Antibody replacements at the surface of a bacterial DUF1108 protein

The target is a bacterial protein of the DUF1108 family, or possibly one domain of it.

Target sequence: MYYKTDDVCQKIINVDGFDFRLRVKKRAYSVEIVVLDHEGNSIDGILVSDENDLYTALDILKQSIYEWIGY

Starting antibody Fv: VH: EVQLQESGPGLVKPSETLSLTCTVSGFSLTRPSDSWVRQPPGKGLEWLGVMSSFGFSLYNSVFKSRLTISKDNSKNQVSLKLSSVTAADTAVYYCARTIGGNRLFSYWGQGTLVTVSS VL: DIVLTQSPDSLAVSLGERATINCRASESLYLGGKDELHWFQQKPGQPPKLLIYRASNRASGIPDRFSGSGSRTDFTLTISSLQAEDVAVYYCHQTKFFPSTFGGGTKVEIK

Folding the sequences together gives this model.
């Protein structure tokens, strides 16, 4: 089952008073998740095989957000 | 200081289930993720899977049908089960913890050798 | 999956000389503003030890004779002046795509 390459979802999340943008992009054989700061700079990203791994990917990326904030 | 210790039987018969536990101790300010990594004798490192802080798992596709990773937060333990083992599953098994959120495998257990033999 | 190919498989270097280890990825490891390629050192009977993270950042406590370089698909670990305690197997490791993968390893020995 292939994903359309142009399927992109974005969501603003707030972590400890800081706004971040999550960008989820379905690729042909994978799902790409990127975290951006409020200025649009990339903080971190991860690729997983399909949507079944999305929650695991998001949980891993949340730890990157905490490190970016400085705890 | 974070410390990890693997435990479990050193010898497992073919077709049975390999079962290991990683006990984690020490101070942590964040919700960490823990991975299992193995190394067959004289060979390289193989990443098996991860248990994320909220309890989600992701497995190496080669092992996915035989592999379960679980955790028990009350005991600070992460466990590995690998079913239907063969001699190819003989390896040193490590648990590793990421701290700081960027997938950096900074803390490793000492490893435990599991031999699959009749 | 992303395949990491290390070269050479083994390397013999005189004390005080430079050791160079290469890692090539089957696709770019760049995502989210970072190259997700890391280097580990493993001595006999010990677990792996993180040396370099995200291509070029030295982990805490790692001597400055270890450096990493490269981007995207081609990465290099350099030991500028080999010491006796640097005899080990070195692995590259990628964390852009999960399932994560390791390179095959490069054994470094004293010539």
């Amino acid at each position: 089952m292939y994903y359309k390459t142009d399927d992109v979802c974005q969501k603003i999340i707030n972590v400890d008073g800081f706004d971040f943008r999550l960008r989820v992009k379905k690729r042909a054989y994978s799902v790409e998740i990127v975290v951006l700061d409020h200025e649009g700079n990339s903080i971190d990203g991860i690729l997983v095989s399909d949507e079944n791994d999305l929650y695991t990917a998001l949980d891993i990326l949340k730890q990157s957000i905490y490190e970016w904030i400085g705890y | 200081e974070v410390q990890l210790q693997e435990s479990g039987p050193g010898l497992v018969k073919p077709s049975e289930t390999l079962s290991l536990t990683c006990t984690v101790s020490g101070f942590s300010l964040t919700r960490p993720s823990d991975s299992w990594v193995r190394q067959p004798p004289g060979k390289g490192l193989e990443w098996l899977g991860v248990m994320s802080s909220f309890g989600f798992s992701l497995y190496n596709s080669v092992f996915k049908s035989r592999l379960t990773i679980s955790k028990d937060n009350s005991k600070n333990q992460v466990s590995l089960k690998l079913s239907s083992v063969t001699a190819a599953d003989t390896a040193v098994y490590y648990c590793a913890r990421t701290i700081g959120g960027n997938r950096l495998f900074s803390y490793w257990g000492q490893g435990t050798l599991v031999t699959v033999s009749s | 999956d992303i395949v990491l190919t290390q070269s050479p498989d083994s390397l013999a270097v005189s004390l005080g000389e430079r050791a160079t280890i290469n890692c090539r990825a089957s696709e770019s490891l760049y995502l989210g503003g970072k190259d997700e390629l890391h280097w580990f050192q493993q001595k006999p009977g010990q677990p792996p030890k993180l040396l370099i993270y995200r291509a070029s950042n030295r982990a805490s406590g790692i001597p400055d004779r270890f450096s990493g370089s490269g981007s995207r698909t081609d990465f290099t670990l350099t030991i500028s002046s080999l010491q006796a305690e640097d005899v080990a197997v070195y692995y590259c490791h990628q964390t852009k795509f999960f399932p994560s993968t390791f390179g095959g390893g490069t054994k470094v020995e004293i010539k």

The site joins a helix, running from about D53 to E67, with a neighboring strand that includes I43 to V48. Antibody residues carry H: or L: for the heavy or light chain, target residues have no prefix, and numbering is sequential along each chain. Every structure and verdict here comes from computation, with no affinity measured. Each mutant is built on and compared with the working design, the best so far.

Problem. Do H:L58W and L:K34R leave predicted binding better or worse than in the starting design?

Solution. Far worse. H:L58 originally rests against V48, D53 and T56, and L:K34 hydrogen-bonds to the I43 backbone. The mutant cannot be placed reliably on the target. Tryptophan may be too bulky, but either replacement could be responsible.

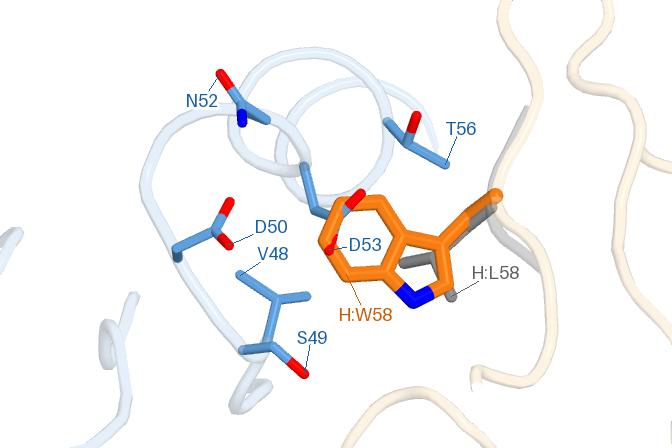
H:L58W, laid onto the earlier pose near V48, D53 and T56, with the old side chain gray, the new one orange and target residues blue. Only one of the repeated predictions is pictured each time, with dashes for its possible hydrogen bonds; the text goes by what most predictions agree on, which may be fewer bonds.

Problem. Is predicted binding gained or reduced with H:P32L, H:G101Q and L:L31F?

Solution. Greatly reduced. Beforehand, H:P32 grazes Q63, the H:G101 backbone bonds to S64, and L:L31 lies against E32, V34, G45 and I46. Crowding by larger side chains is plausible, but the mutant yields no trustworthy pose to show it.

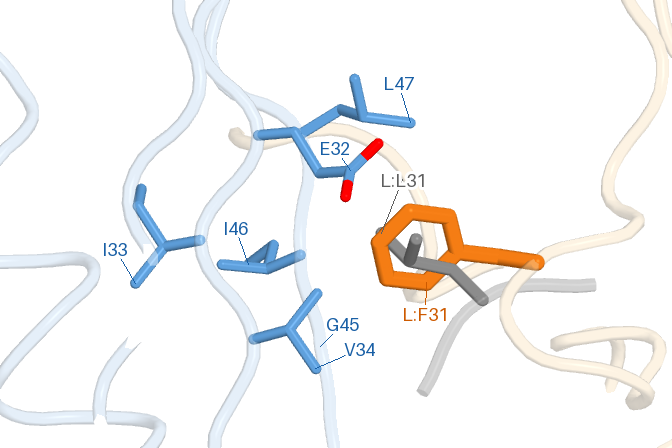
L:L31F beside E32, V34, G45 and I46.

Problem. Is the H:S57T mutant expected to outperform the working design at binding?

Solution. Yes, and it becomes the working design. Threonine keeps serine's backbone hydrogen bond to T56. Elsewhere, the H:G100 and H:G101 backbones reach E67 and L:K34 forms a salt bridge with D44, while H:N102 lets go of S64. The branched side chain may steady its loop, though the local contact does not explain the gain.

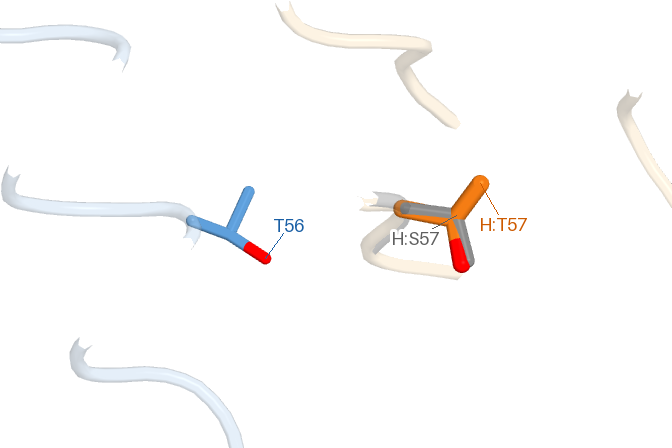
H:S57T beside T56.

Problem. Are H:F54G and L:E36Y worth making?

Solution. Probably, yes: a gain in binding is predicted, and both are carried forward. H:G54 gives up the ring's contact with D59 but retains the backbone bond. L:Y36 replaces a negative charge near D44 with hydrogen bonds to D44 and the G45 backbone, although the L:K34 salt bridge disappears. Relief of repulsion is a likely contributor, but neither replacement is tested alone.

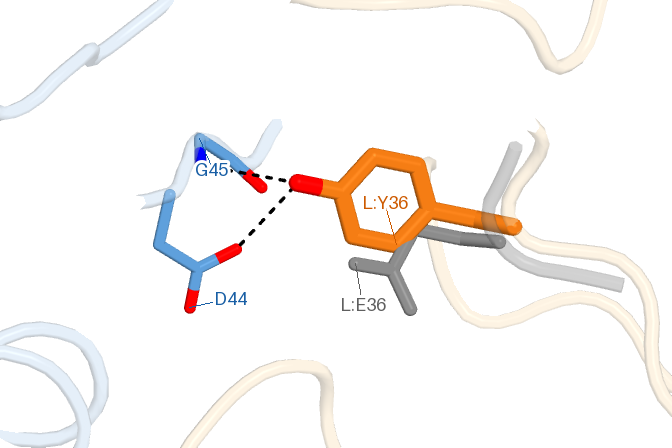
L:E36Y with D44 and G45.

Problem. Do H:R31H, H:L58I and H:G101P leave modelled binding better or worse?

Solution. Worse. H:H31 stays against Y66 but loses arginine's backbone bond to Q63, and H:I58 no longer reaches V48. H:P101 touches D44, S64 and E67, but proline has no backbone NH and glycine's bond to E67 is gone. Any of these losses could matter.

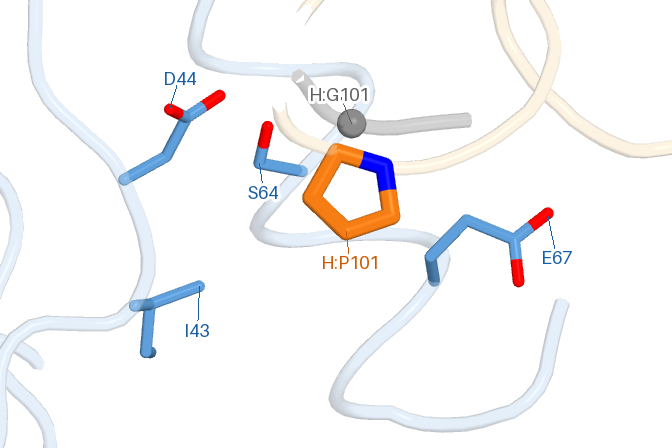
H:G101P near D44, S64 and E67.

Problem. Is computed binding gained or reduced with H:P32Q and L:L31T?

Solution. Reduced. L:T31 adds a hydrogen bond to the G45 backbone but gives up leucine's hydrophobic contact with V34. H:Q32 makes no lasting contact where proline brushed Q63, and backbone bonds from H:R31 and H:T98 to Q63, and from H:S53 to D59, vanish. Proline may be bracing its loop.

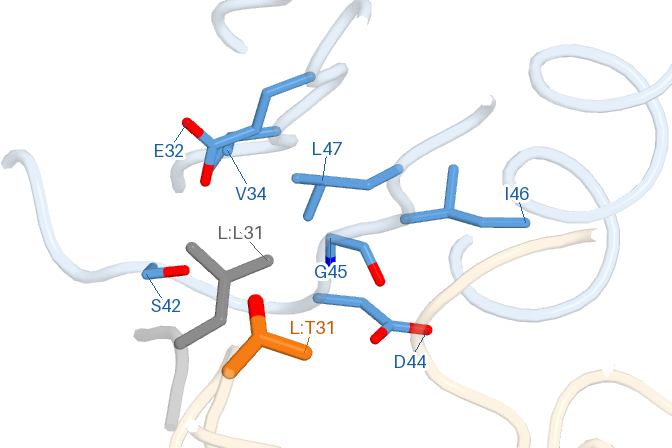
L:L31T near V34 and G45.

Problem. Is the H:S52R mutant predicted to outperform the working design?

Solution. No, it falls far short. H:S52 nestles against D59 and hydrogen-bonds to it, whereas arginine gives no dependable pose. Although its charge complements aspartate, there is probably too little room for so long a side chain.

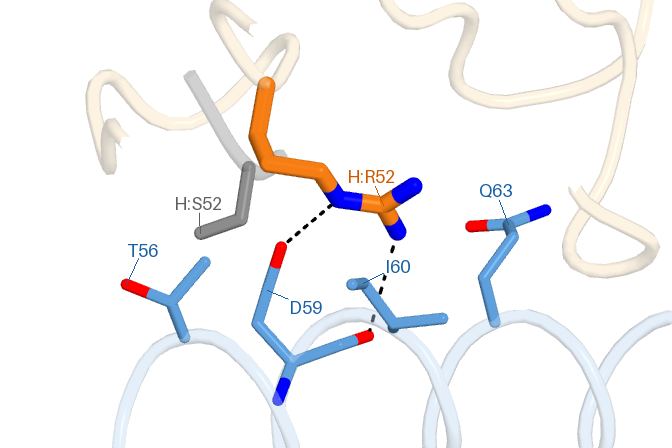
H:S52R near T56, D59, I60 and Q63.

Problem. Is L:F97G worth making?

Solution. Probably not; binding is predicted to fall. The phenylalanine ring covers L47, which glycine scarcely reaches, and H:L58 also loses V48. New contacts from the first light-chain loop apparently do not make up for the uncovered hydrophobic surface.

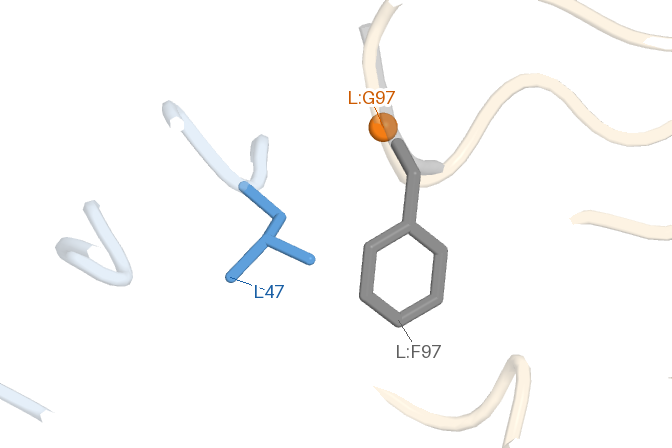
L:F97G beside L47.

Problem. Do H:S52Y and H:G54N leave predicted binding better or worse?

Solution. Much worse. Both positions lose their hydrogen bonds to D59 as the antibody shifts, leaving H:Y52 against Q63 and H:N54 only skimming it. H:S53 also releases D59, and H:F56 leaves Y55. This fits a shortage of space at H:52, though asparagine may share the blame.

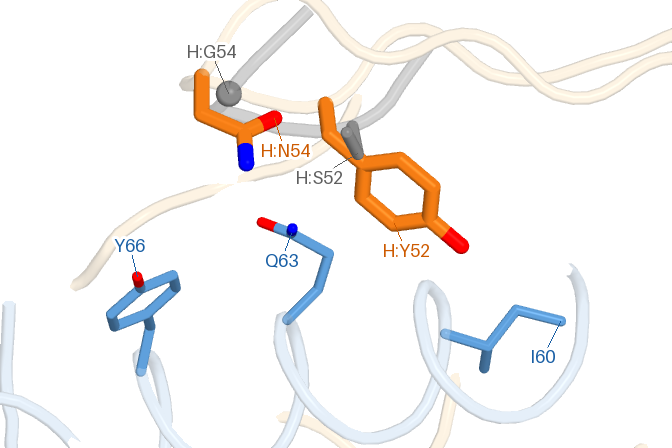
H:S52Y and H:G54N near I60, Q63 and Y66, with the old binder laid onto the new pose.

Problem. Is predicted binding gained or reduced with L:F98Y?

Solution. Neither; it is about unchanged, and L:F98 stays. Tyrosine preserves the contact with I46 and the backbone pairing with L47, and also reaches I60. Its hydroxyl seems tolerated but finds no hydrogen-bond partner on the target.

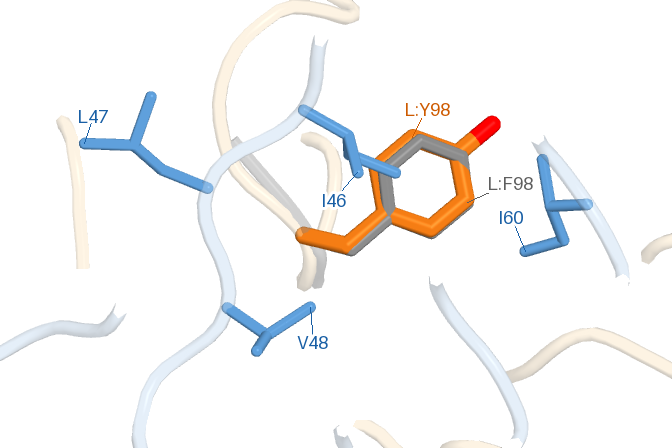
L:F98Y with I46, L47 and I60.

Problem. Is the mutant with H:T98I and L:L31D expected to outperform the working design?

Solution. No, it underperforms. H:I98 loses threonine's backbone bond to Q63. L:D31 bonds to the G45 backbone but abandons V34 and brings a negative charge close to E32 and D44, which probably repel it. Nearby, L:K34 and L:Y36 lose their bonds to the strand's backbone.

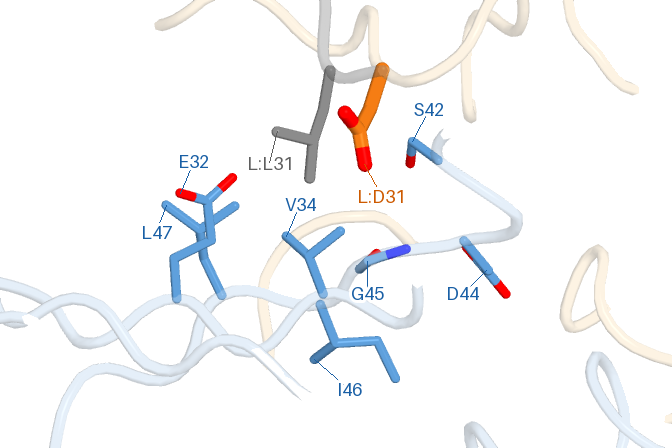
L:L31D near E32, V34, D44 and G45.

Problem. Are H:T30D, H:S52T and L:Y36L worth making?

Solution. Not for binding; little change is expected, so the working design stands. H:D30 loses a faint contact with Y71. H:T52 keeps the hydrogen bond to D59 and adds contact with I60, while L:L36 forfeits tyrosine's bonds to D44 and G45. Gains and losses may cancel, or those tyrosine bonds may matter less than the absence of a negative charge.

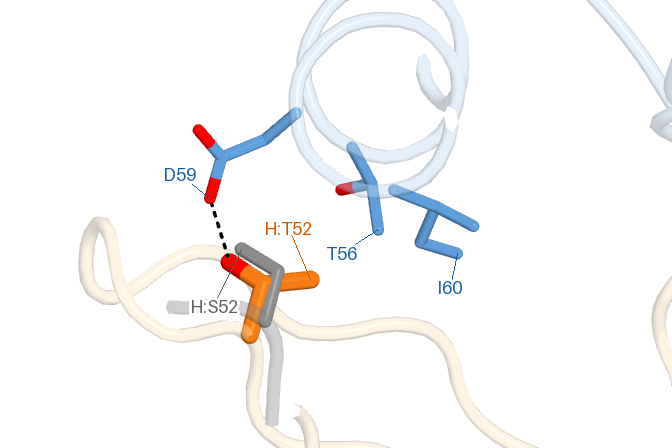
H:S52T with T56, D59 and I60.

Problem. Do L:K34I and L:F97L leave computed binding better or worse?

Solution. Worse. L:I34 cannot supply lysine's hydrogen bond to the I43 backbone, and it removes a positive charge from an acidic neighborhood. L:L97 still meets L47 and adds V48, while H:L58 loses V48. The missing lysine is a plausible cause, but its effect is not isolated.

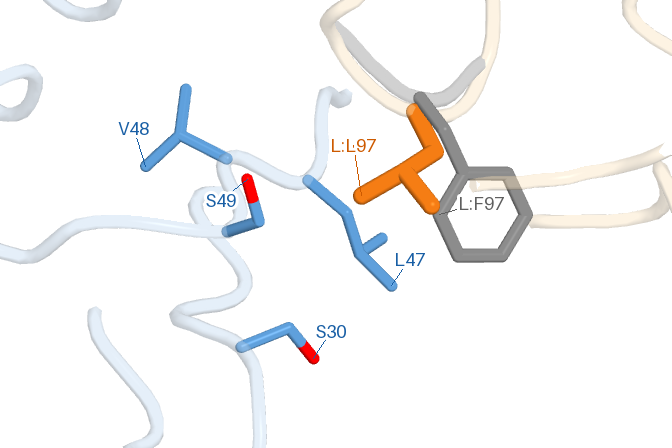
L:F97L beside L47 and V48.

Problem. Is modelled binding gained or reduced with H:S52L and L:Y36H?

Solution. Reduced. H:L52 touches T56, D59 and I60 but lacks serine's hydrogen bond, and the backbone bonds of H:S53 and H:G54 to D59 and of H:T57 to T56 also go. L:H36 loses tyrosine's bonds to D44 and G45. Since L:Y36L lost those in a mutant that held level, suspicion falls mainly on H:L52.

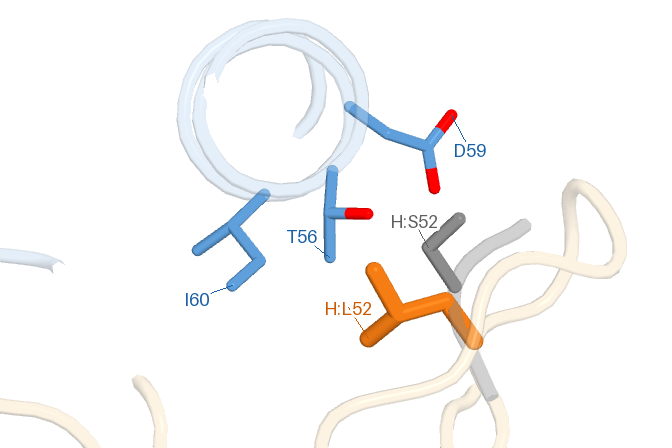
H:S52L against T56, D59 and I60.

Problem. Is the mutant with H:G100T, L:L31Y and L:F98W predicted to outperform the working design?

Solution. No, it underperforms by a wide margin. H:T100 remains at the fringe of Q63 and E67, L:Y31 keeps V34 and G45, and L:W98 retains I46 and L47 while adding a backbone bond with S49. Elsewhere, H:L58 loses V48, H:T98 loses Q63 and L:K34 loses I43. Added bulk may strain the fit, but the contacts do not readily explain so large a drop.

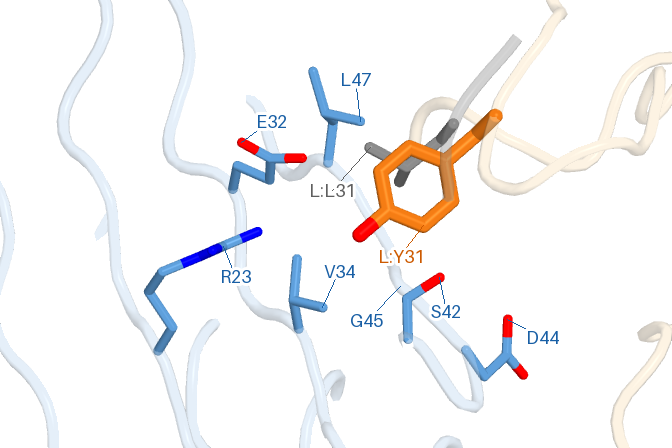
L:L31Y near E32, V34 and G45.

Problem. Are H:R31H, H:N102G and L:G32A worth making?

Solution. Probably, yes: binding is predicted to improve, and all three are kept. H:H31 trades arginine's backbone bond to Q63 for hydrogen bonds to the side chain and backbone of D59, and settles against K62, Q63 and Y66. H:G102 gives up asparagine's bond to D44. L:A32 now touches D44, where glycine only grazed S42, and the H:G100 backbone regains E67. H:R31H also appeared in a losing mutant, without these D59 bonds, so its value may depend on the accompanying replacements.

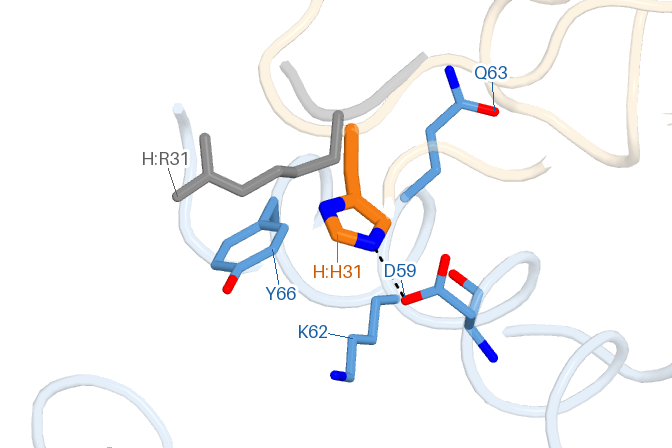
H:R31H with D59, K62, Q63 and Y66.

This mutant is the best design overall and is predicted to bind far better than the start, with a confidently modelled interface. It carries H:R31H, H:F54G, H:S57T, H:N102G, L:G32A and L:E36Y.

Final sequences: VH: EVQLQESGPGLVKPSETLSLTCTVSGFSLTHPSDSWVRQPPGKGLEWLGVMSSGGFTLYNSVFKSRLTISKDNSKNQVSLKLSSVTAADTAVYYCARTIGGGRLFSYWGQGTLVTVSS VL: DIVLTQSPDSLAVSLGERATINCRASESLYLAGKDYLHWFQQKPGQPPKLLIYRASNRASGIPDRFSGSGSRTDFTLTISSLQAEDVAVYYCHQTKFFPSTFGGGTKVEIK

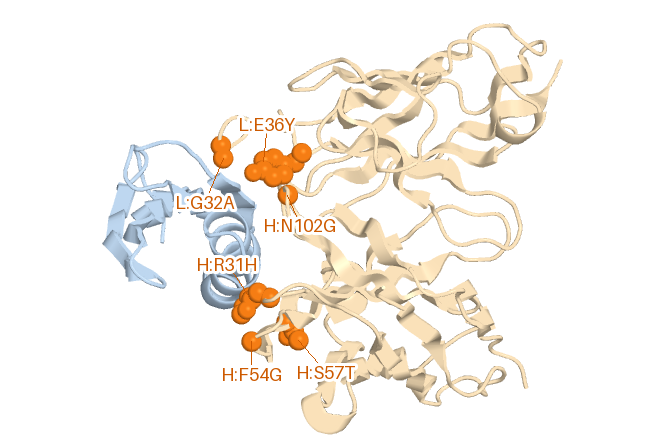
The final complex, with the target pale blue, the binder pale orange and side chains that differ from the start shown as orange spheres.

On the helix, the predictions favor hydrogen bonds gathered around D59, from a small hydroxyl side chain at H:52, the backbones of H:53 and H:54 and, in the final setting, histidine at H:31. Threonine is preferred to serine at H:57. Glycines at H:100 and H:101 offer their backbones to E67, while H:F56 and H:L58 supply hydrophobic contact.

Along the strand, the predictions favor leucine at L:31, phenylalanine at L:97 over L47, and phenylalanine or tyrosine at L:98, whose backbone pairs with L47. The acidic area around D44 appears to suit positive or neutral partners: L:K34, L:Y36 and H:R103, which forms a salt bridge with D44 but is never varied.

The models argue against large side chains at H:52 and against stripping the side chain from L:97. More tentatively, because these replacements come in groups, they discourage acidic residues facing E32 and D44, aromatic bulk at L:31 or H:58, and replacing H:P32 or H:G101.